# Reading the Interface of a Receiver Domain

The most distinctive residue of this site is an arginine in a loop, whose positive charge is open to any acidic side chain a binder can bring near it. It belongs to a response regulator receiver domain-containing protein from Sanguibacter. Receiver domains are the signal-accepting modules of bacterial two-component systems.

Target sequence: MAGSALGGSHPSAQGPAVVVIEDDADIRALIHSVLVRGGLQVHIARCGLEGLALVATVRPALVTLDVGLPDIDGYEVLRRLRADPRNGDLPVLLLSARSQEEELTETCAFLAKPFRARELRATVAGLIAAQPSPPAA

Starting binder, a minibinder of 63 residues: GNSNELVDLTQEINGRRLTQRVPVRHYDILKSRLEESSVFSYVDFVLYIDRILDELEAAEAAQ

In silico complex, binder last:
């Protein structure tokens, strides 16, 4: 709240933007609720291809990415994100059933489903805090 | 270990089986609280469990 006291003409400049890529309506609602309460600006994609397009438009500080998506799996989404050099430092939080293979862990963290709300909040906050300030848009 | 070990706490809500991993030592209290609760959604289930665990862990830390 204090950051918005500058009298800016940008009513949407509230907190870092996050893109959430998740096709399950229940999990999507949970992530949205937790992250909005954490002061983040949340943008939703319901499939991998929509998520890739949204990342390119929003240029978020973080992506949460479900592995089980209806069009392409989340590992393929991650691979395509990393193929674009503009996303080299973009943190990605993979969400998967049980902690499977912690491969691809460079700027990529992993959270096993089912997860607690505080695990999601703490992990996301930590990933954002570890980033140097993103370049001004 | 028996105090920090995790177990699946499962509840059926609207025909969907919902699961959270909880410490074994809190399982019975959580199960009892859930049976008395009016939890009707996945979001409510996760947030309710999280709140009760926070309360229980705070009480342990105060001892």
């Amino acid at each position: 709240m204090a950051g918005s006291a500058l009298g800016g003409s940008h009513p949407s400049a509230q907190g870092p933007a996050v893109v959430v890529i998740e096709d399950d309506a229940d999990i999507r609602a949970l992530i949205h609720s937790v992250l909005v309460r954490g002061g983040l600006q949340v943008h939703i994609a319901r499939c991998g291809l929509e998520g890739l397009a949204l990342v390119a438009t929003v240029r978020p500080a973080l992506v949460t990415l479900d592995v089980g998506l209806p069009d392409i799996d989340g590992y393929e989404v991650l691979r395509r994100l990393r193929a674009d050099p503009r996303n080299g430092d973009l943190p990605v939080l993979l969400l998967s059933a049980r902690s499977q293979e912690e491969e691809l862990t460079e700027t990529c963290a992993f959270l096993a489903k089912p997860f607690r709300a505080r695990e999601l909040r703490a992990t996301v906050a930590g990933l954002i805090a570890a980033q140097p300030s993103p370049p001004a848009a | 270990g028996n105090s920090n070990e995790l177990v699946d706490l499962t509840q059926e809500i609207n025909g969907r089986r919902l699961t959270q991993r909880v410490p074994v030592r809190h399982y019975d209290i959580l199960k009892s609280r859930l049976e008395e609760s009016s939890v009707f959604s996945y979001v409510d289930f996760v947030l309710y469990i999280d709140r009760i665990l926070d309360e229980l862990e705070a009480a342990e830390a105060a001892q």

That arginine is R116 of the target. Beside it are P114, F115, A117 and a second arginine, R118. Target helices add a nonpolar patch centered on L30, with D24 and D26 at its acidic edge. The starting binder meets the arginines with D50, D54 and E57 on its helix 2, and the acidic edge with R16 on its strand 2. Every structure and every binding outcome described here is computed; none has been measured.

## The P114 edge and the L30 patch

The first candidate combines R21→P and L47→F. In the starting design, binder R21, on strand 2, rests against target P114, while binder L47, on helix 2, touches target L30. Predicted affinity increases, so P21 and F47 enter the template. P21 keeps the P114 contact, and F47 now reaches S33, V34, R37 and A117 of the target. The larger aromatic side chain probably covers more of the patch, although the pair does not show which swap matters.

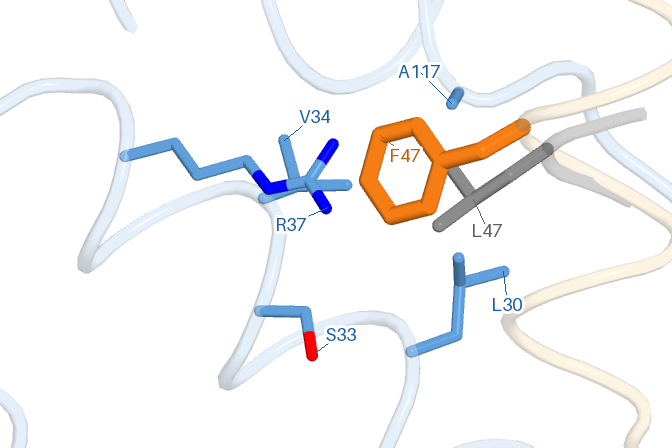
Close-up of L47→F, with the old side chain in gray, the new one in orange, and target residues L30, S33, V34, R37 and A117 in blue. Dashes in these pictures mark polar contacts in a single prediction; the text goes by what most predictions agree on, which may be fewer bonds.

The next candidate makes the swaps P21→G and L53→I. Binder P21 lies against target P114, and binder L53, on helix 2, against target R116. The modelled interaction gets weaker, and the template stays as it is. I53 keeps its R116 contact, but G21 has almost none with P114. Glycine, lacking a side chain, likely offers too little surface here.

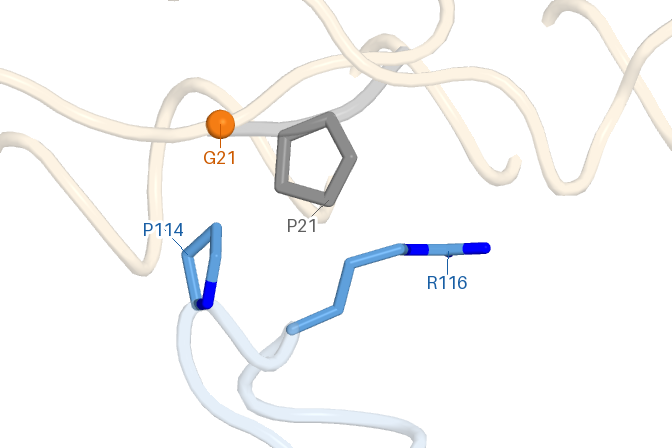
Close-up of P21→G near target residues P114 and R116.

Another candidate pairs P21→R, which brings back the starting arginine, with V43→A. Binder V43, on helix 2, touches A29 and L30 of the target. Predicted affinity decreases, and neither swap is kept. R21 only grazes target R116, and A43 retains L30 but loses A29. Alanine's smaller side chain may explain that lost contact; the share of each swap in the outcome is unknown.

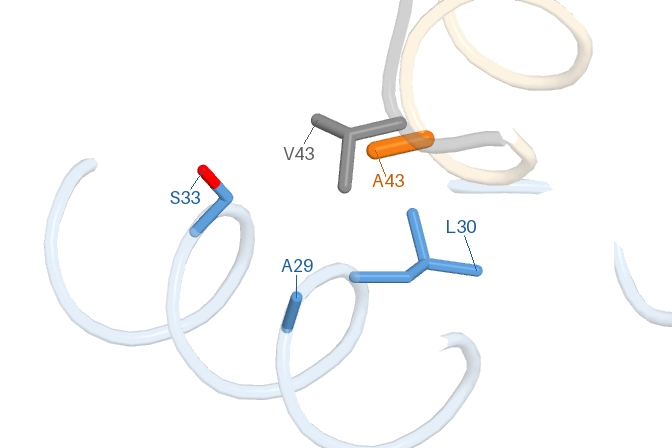
Close-up of V43→A near target residues A29, L30 and S33.

## Helix 2 between the patch and the arginines

V43→A returns in the following candidate, now with D50→N. Binder D50, on helix 2, forms a salt bridge with target R116 and hydrogen-bonds through its side chain to the backbone of A117 and R118. The modelled interaction gets much weaker, and the template is unchanged. The model gives no reliable placement, so new contacts cannot be read. Asparagine's lack of negative charge is a plausible handicap beside two arginines.

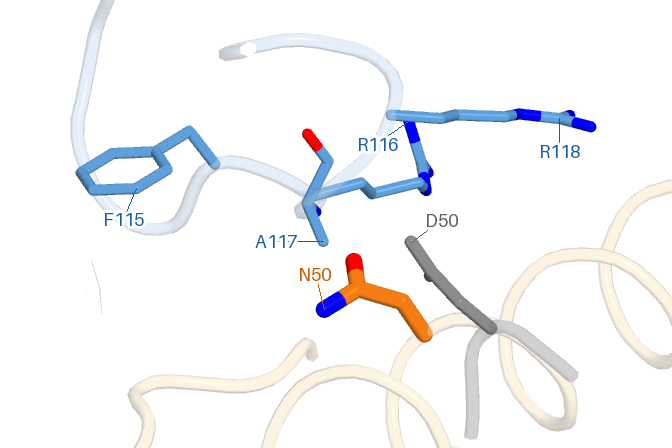
Close-up of D50→N near target residues F115, R116, A117 and R118.

Q20→H and V43→L come next. The side chain of binder Q20, on strand 2, hydrogen-bonds to the backbone of target F115; V43 still covers A29 and L30. Predicted affinity decreases sharply, and both swaps are dropped. Again the pose is too uncertain to interpret. Leucine is larger than valine and may crowd position 43, but the histidine could equally be at fault.

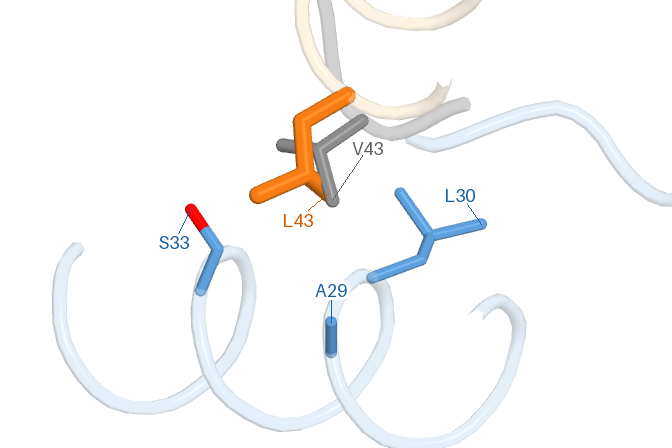
Close-up of V43→L near target residues A29, L30 and S33.

## From the acidic edge to R118

In this candidate the swaps are T19→D and Y42→I. Binder T19, on strand 2, lies at the margin of target P114, while binder Y42, on helix 2, spans D26, I27 and L30. The result is a large predicted loss of affinity, and the template stands. D19 does settle against P114, but I42 keeps only D26. Isoleucine has no aromatic ring, which may be why I27 and L30 are lost.

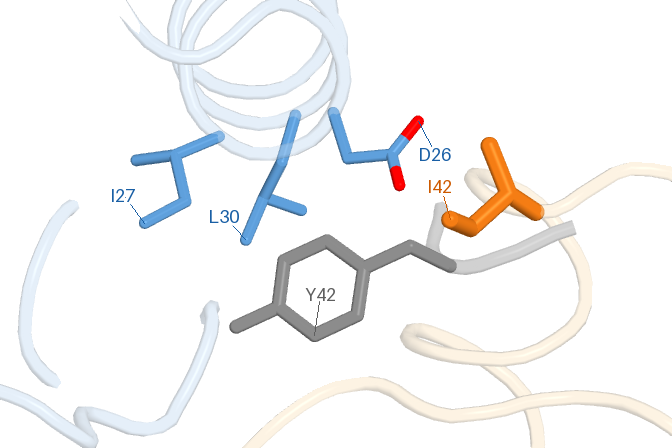
Close-up of Y42→I near target residues D26, I27 and L30.

E57→Q is tested alone. Binder E57, on helix 2, holds a salt bridge with target R118. Predicted affinity increases, and Q57 joins the template. Yet Q57 scarcely meets R118, and D50 loses its hydrogen bond to the A117 backbone. The listed contacts do not explain the gain.

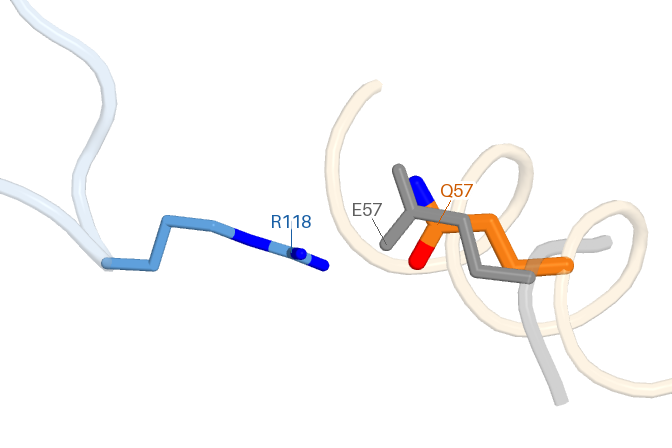
Close-up of E57→Q near target residue R118.

L18→A and Y42→F form the next candidate. Binder L18, on strand 2, makes only slight contact with target D26; Y42 spans D26, I27 and L30. The modelled interaction gets stronger, and both swaps are carried forward. F42 keeps all three of Y42's contacts, A18 has none, and F47 now also touches L30. Losing the tyrosine's polar hydroxyl while keeping its ring may suit this largely nonpolar spot, though L18→A could contribute.

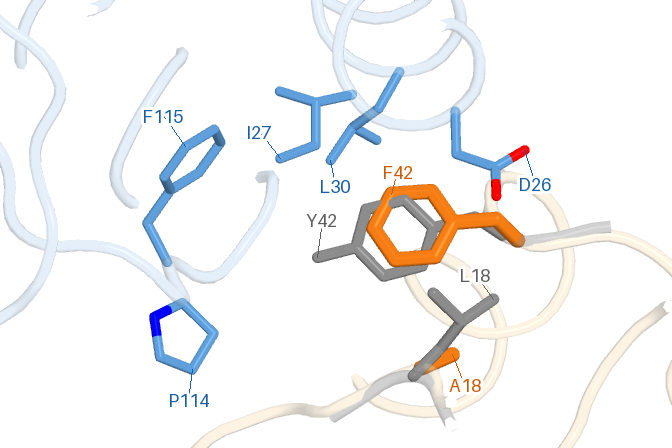
Close-up of Y42→F and L18→A near target residues D26, I27, L30, P114 and F115.

## Strand 2 at P114, and residues behind it

T19→L is a single swap at a binder residue that now rests against target P114. Predicted affinity drops steeply, and T19 stays in the template. L19 hardly meets P114, and Q20 loses its hydrogen bond to the F115 backbone, even as D54 gains a salt bridge with R116. The bulkier leucine probably fits poorly at this edge.

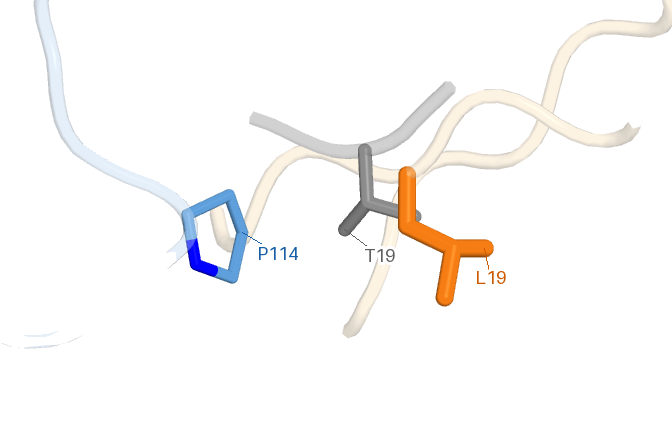
Close-up of T19→L near target residue P114.

V43→A is now joined by L53→V. In the template, V43 touches target A29 and L30, and L53 lies along target R116. The modelled interaction gets much weaker, so neither swap is adopted. V53 still meets R116, whereas A43 reaches only L30. The smaller alanine again appears to cover less of the patch, but the pairing leaves the blame shared.

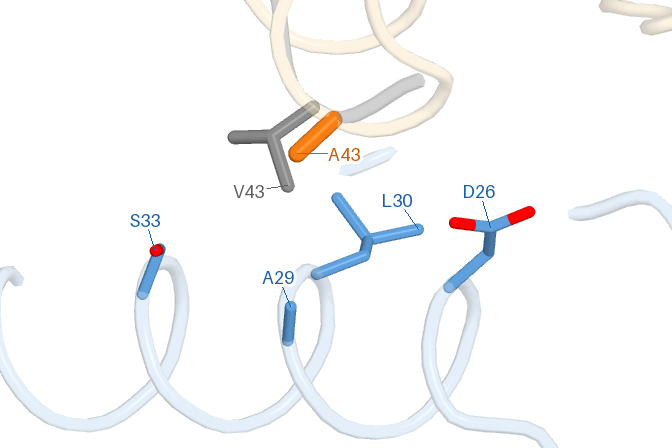
Close-up of V43→A near target residues D26, A29, L30 and S33.

K31→R changes a helix 1 residue of the binder that has no lasting contact with the target. Predicted affinity decreases by a large margin, and K31 remains. R31 makes no lasting contact either, but the whole binder shifts on the target. Both side chains are positively charged, so charge does not account for the result, and the contacts offer no other reason.

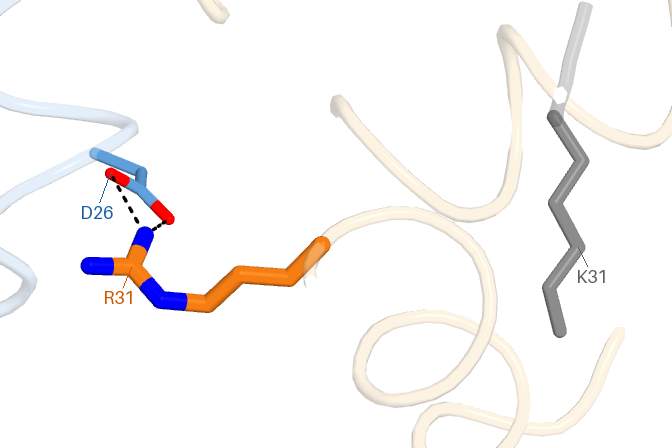
Close-up of K31→R, with the old binder laid onto the new pose, near target residue D26.

## The two aromatic positions and helix 1

The candidate here carries H26→F and F47→L. Binder H26, on helix 1, has no lasting target contact; F47 covers L30, S33, V34, R37 and A117. The modelled interaction is far weaker, and the template is retained. No dependable pose emerges. Leucine is smaller than phenylalanine and has no ring, so it may cover the patch less fully, but H26→F is not ruled out as a cause.

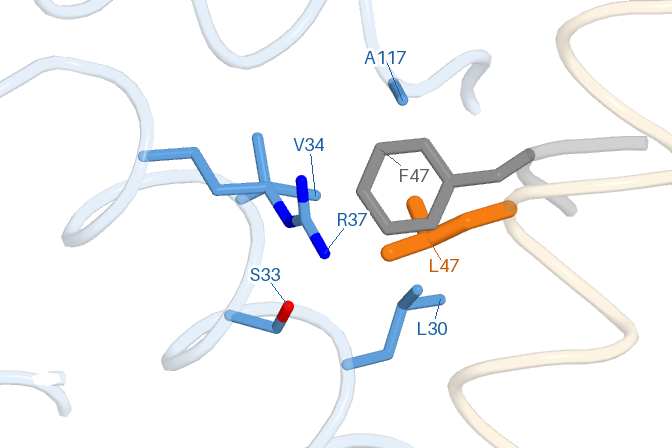
Close-up of F47→L near target residues L30, S33, V34, R37 and A117.

Q20→E and F42→W are made together. Binder Q20 hydrogen-bonds to the F115 backbone and lies against R116, while F42 touches D26, I27 and L30. Predicted affinity falls heavily, and both original residues stay. The model is too unsure to show new contacts. Tryptophan's greater bulk may be hard to fit at position 42, though E20 may also contribute.

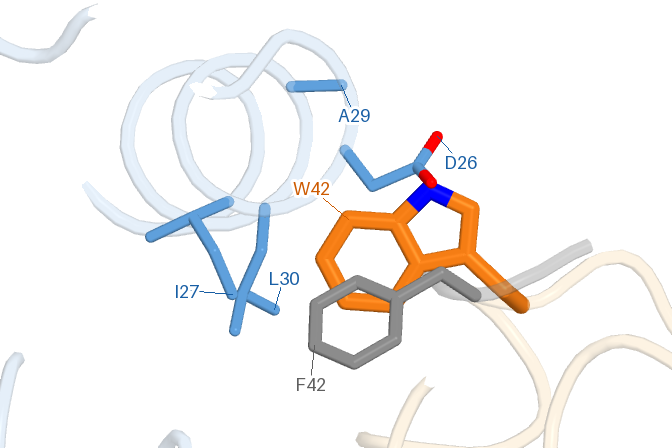
Close-up of F42→W near target residues D26, I27, A29 and L30.

V24→R places a positive charge on binder helix 1, where V24 has no lasting contact with the target. Predicted affinity is essentially unchanged, and the template keeps V24. R24 makes no lasting contact either, which is consistent with a position outside the interface.

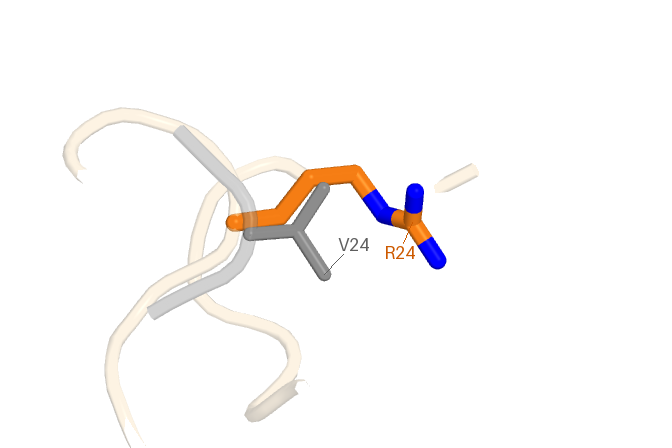
Close-up of V24→R, with no target residue close enough to be drawn.

## Loop and patch together

Q20→Y and F47→T touch both halves of the site: Q20 meets target F115 and R116, and F47 covers the patch from L30 to A117. The modelled interaction gets far weaker, and neither swap is kept. Y20 gains hydrogen bonds to R116 and to the A117 backbone, but T47 touches nothing lasting, and the salt bridge from binder D8 to target R98 is lost. Small, polar threonine probably cannot replace phenylalanine's nonpolar cover.

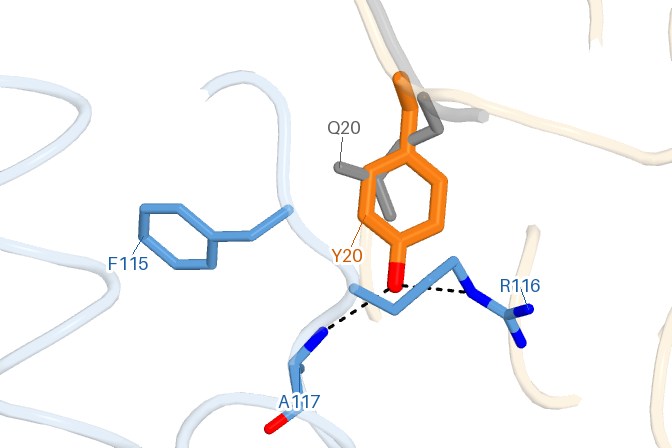
Close-up of Q20→Y near target residues F115, R116 and A117.

P21→D and D54→E follow. Binder P21 touches P114 and R116, and binder D54, on helix 2, forms a salt bridge with R118. Predicted affinity decreases greatly, leaving the template intact. No trustworthy pose is available. Glutamate keeps the negative charge of D54 but is longer, so length may matter; P21→D could be just as responsible.

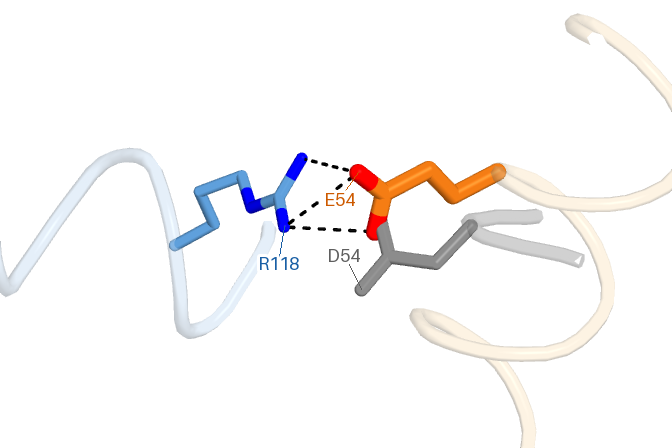
Close-up of D54→E near target residue R118.

V43→Q and D50→E alter neighboring parts of helix 2. V43 touches A29 and L30, while D50 forms salt bridges with R116 and R118. The modelled interaction weakens severely, and both swaps are rejected. The new contacts cannot be trusted. Glutamine's polarity is a likely mismatch for the nonpolar patch, although D50→E may share the blame.

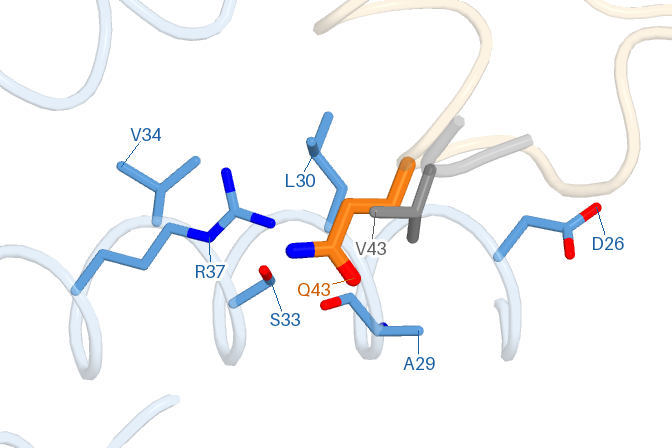
Close-up of V43→Q, with the variant laid onto the earlier design's pose, near target residues D26, A29, L30, S33, V34 and R37.

## The assembled interface

The best design overall is the template completed by L18→A and Y42→F. It differs from the starting binder by L18→A, R21→P, Y42→F, L47→F and E57→Q, and its predicted affinity is far higher.

Final binder sequence: GNSNELVDLTQEINGRRATQPVPVRHYDILKSRLEESSVFSFVDFVFYIDRILDELQAAEAAQ

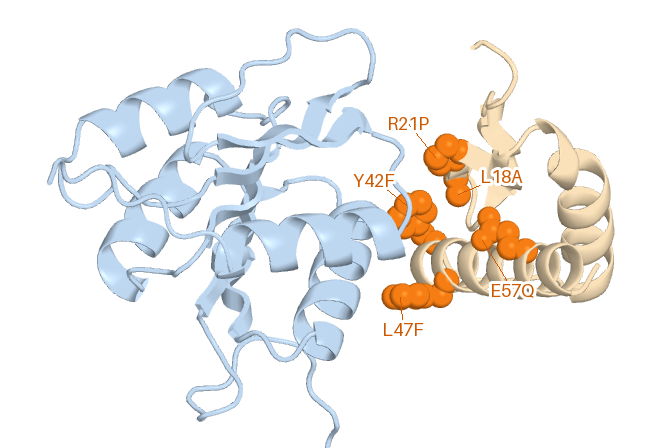
The whole final complex, with the target in pale blue, the binder in pale orange, and the side chains that differ from the start as orange spheres.

## What this target wants from a binder

The predictions favor nonpolar cover over L30 and its neighbors. Binder positions 42 and 47 favor phenylalanine; isoleucine and tryptophan at 42, and leucine and threonine at 47, appear only in weaker candidates. Position 43 favors valine, with alanine, leucine and glutamine all faring badly. Nearly all this evidence comes from paired swaps, so it is suggestive rather than decisive.

Facing R116 and R118, the predictions favor aspartate at 50 and 54. Neither lost charge nor a longer acid does well there, again in pairs. More acid is not always better: E57→Q, tested alone, is predicted to help. R16 meets D24 and D26, and D8 meets R98, but neither is tested by a swap.

Along the loop, threonine at 19, glutamine at 20 and proline at 21 are the favored set. Only T19→L is isolated, and it argues against leucine there. Finally, distance from the target does not guarantee freedom: V24→R is neutral, yet K31→R is predicted to be costly for reasons the contacts do not reveal.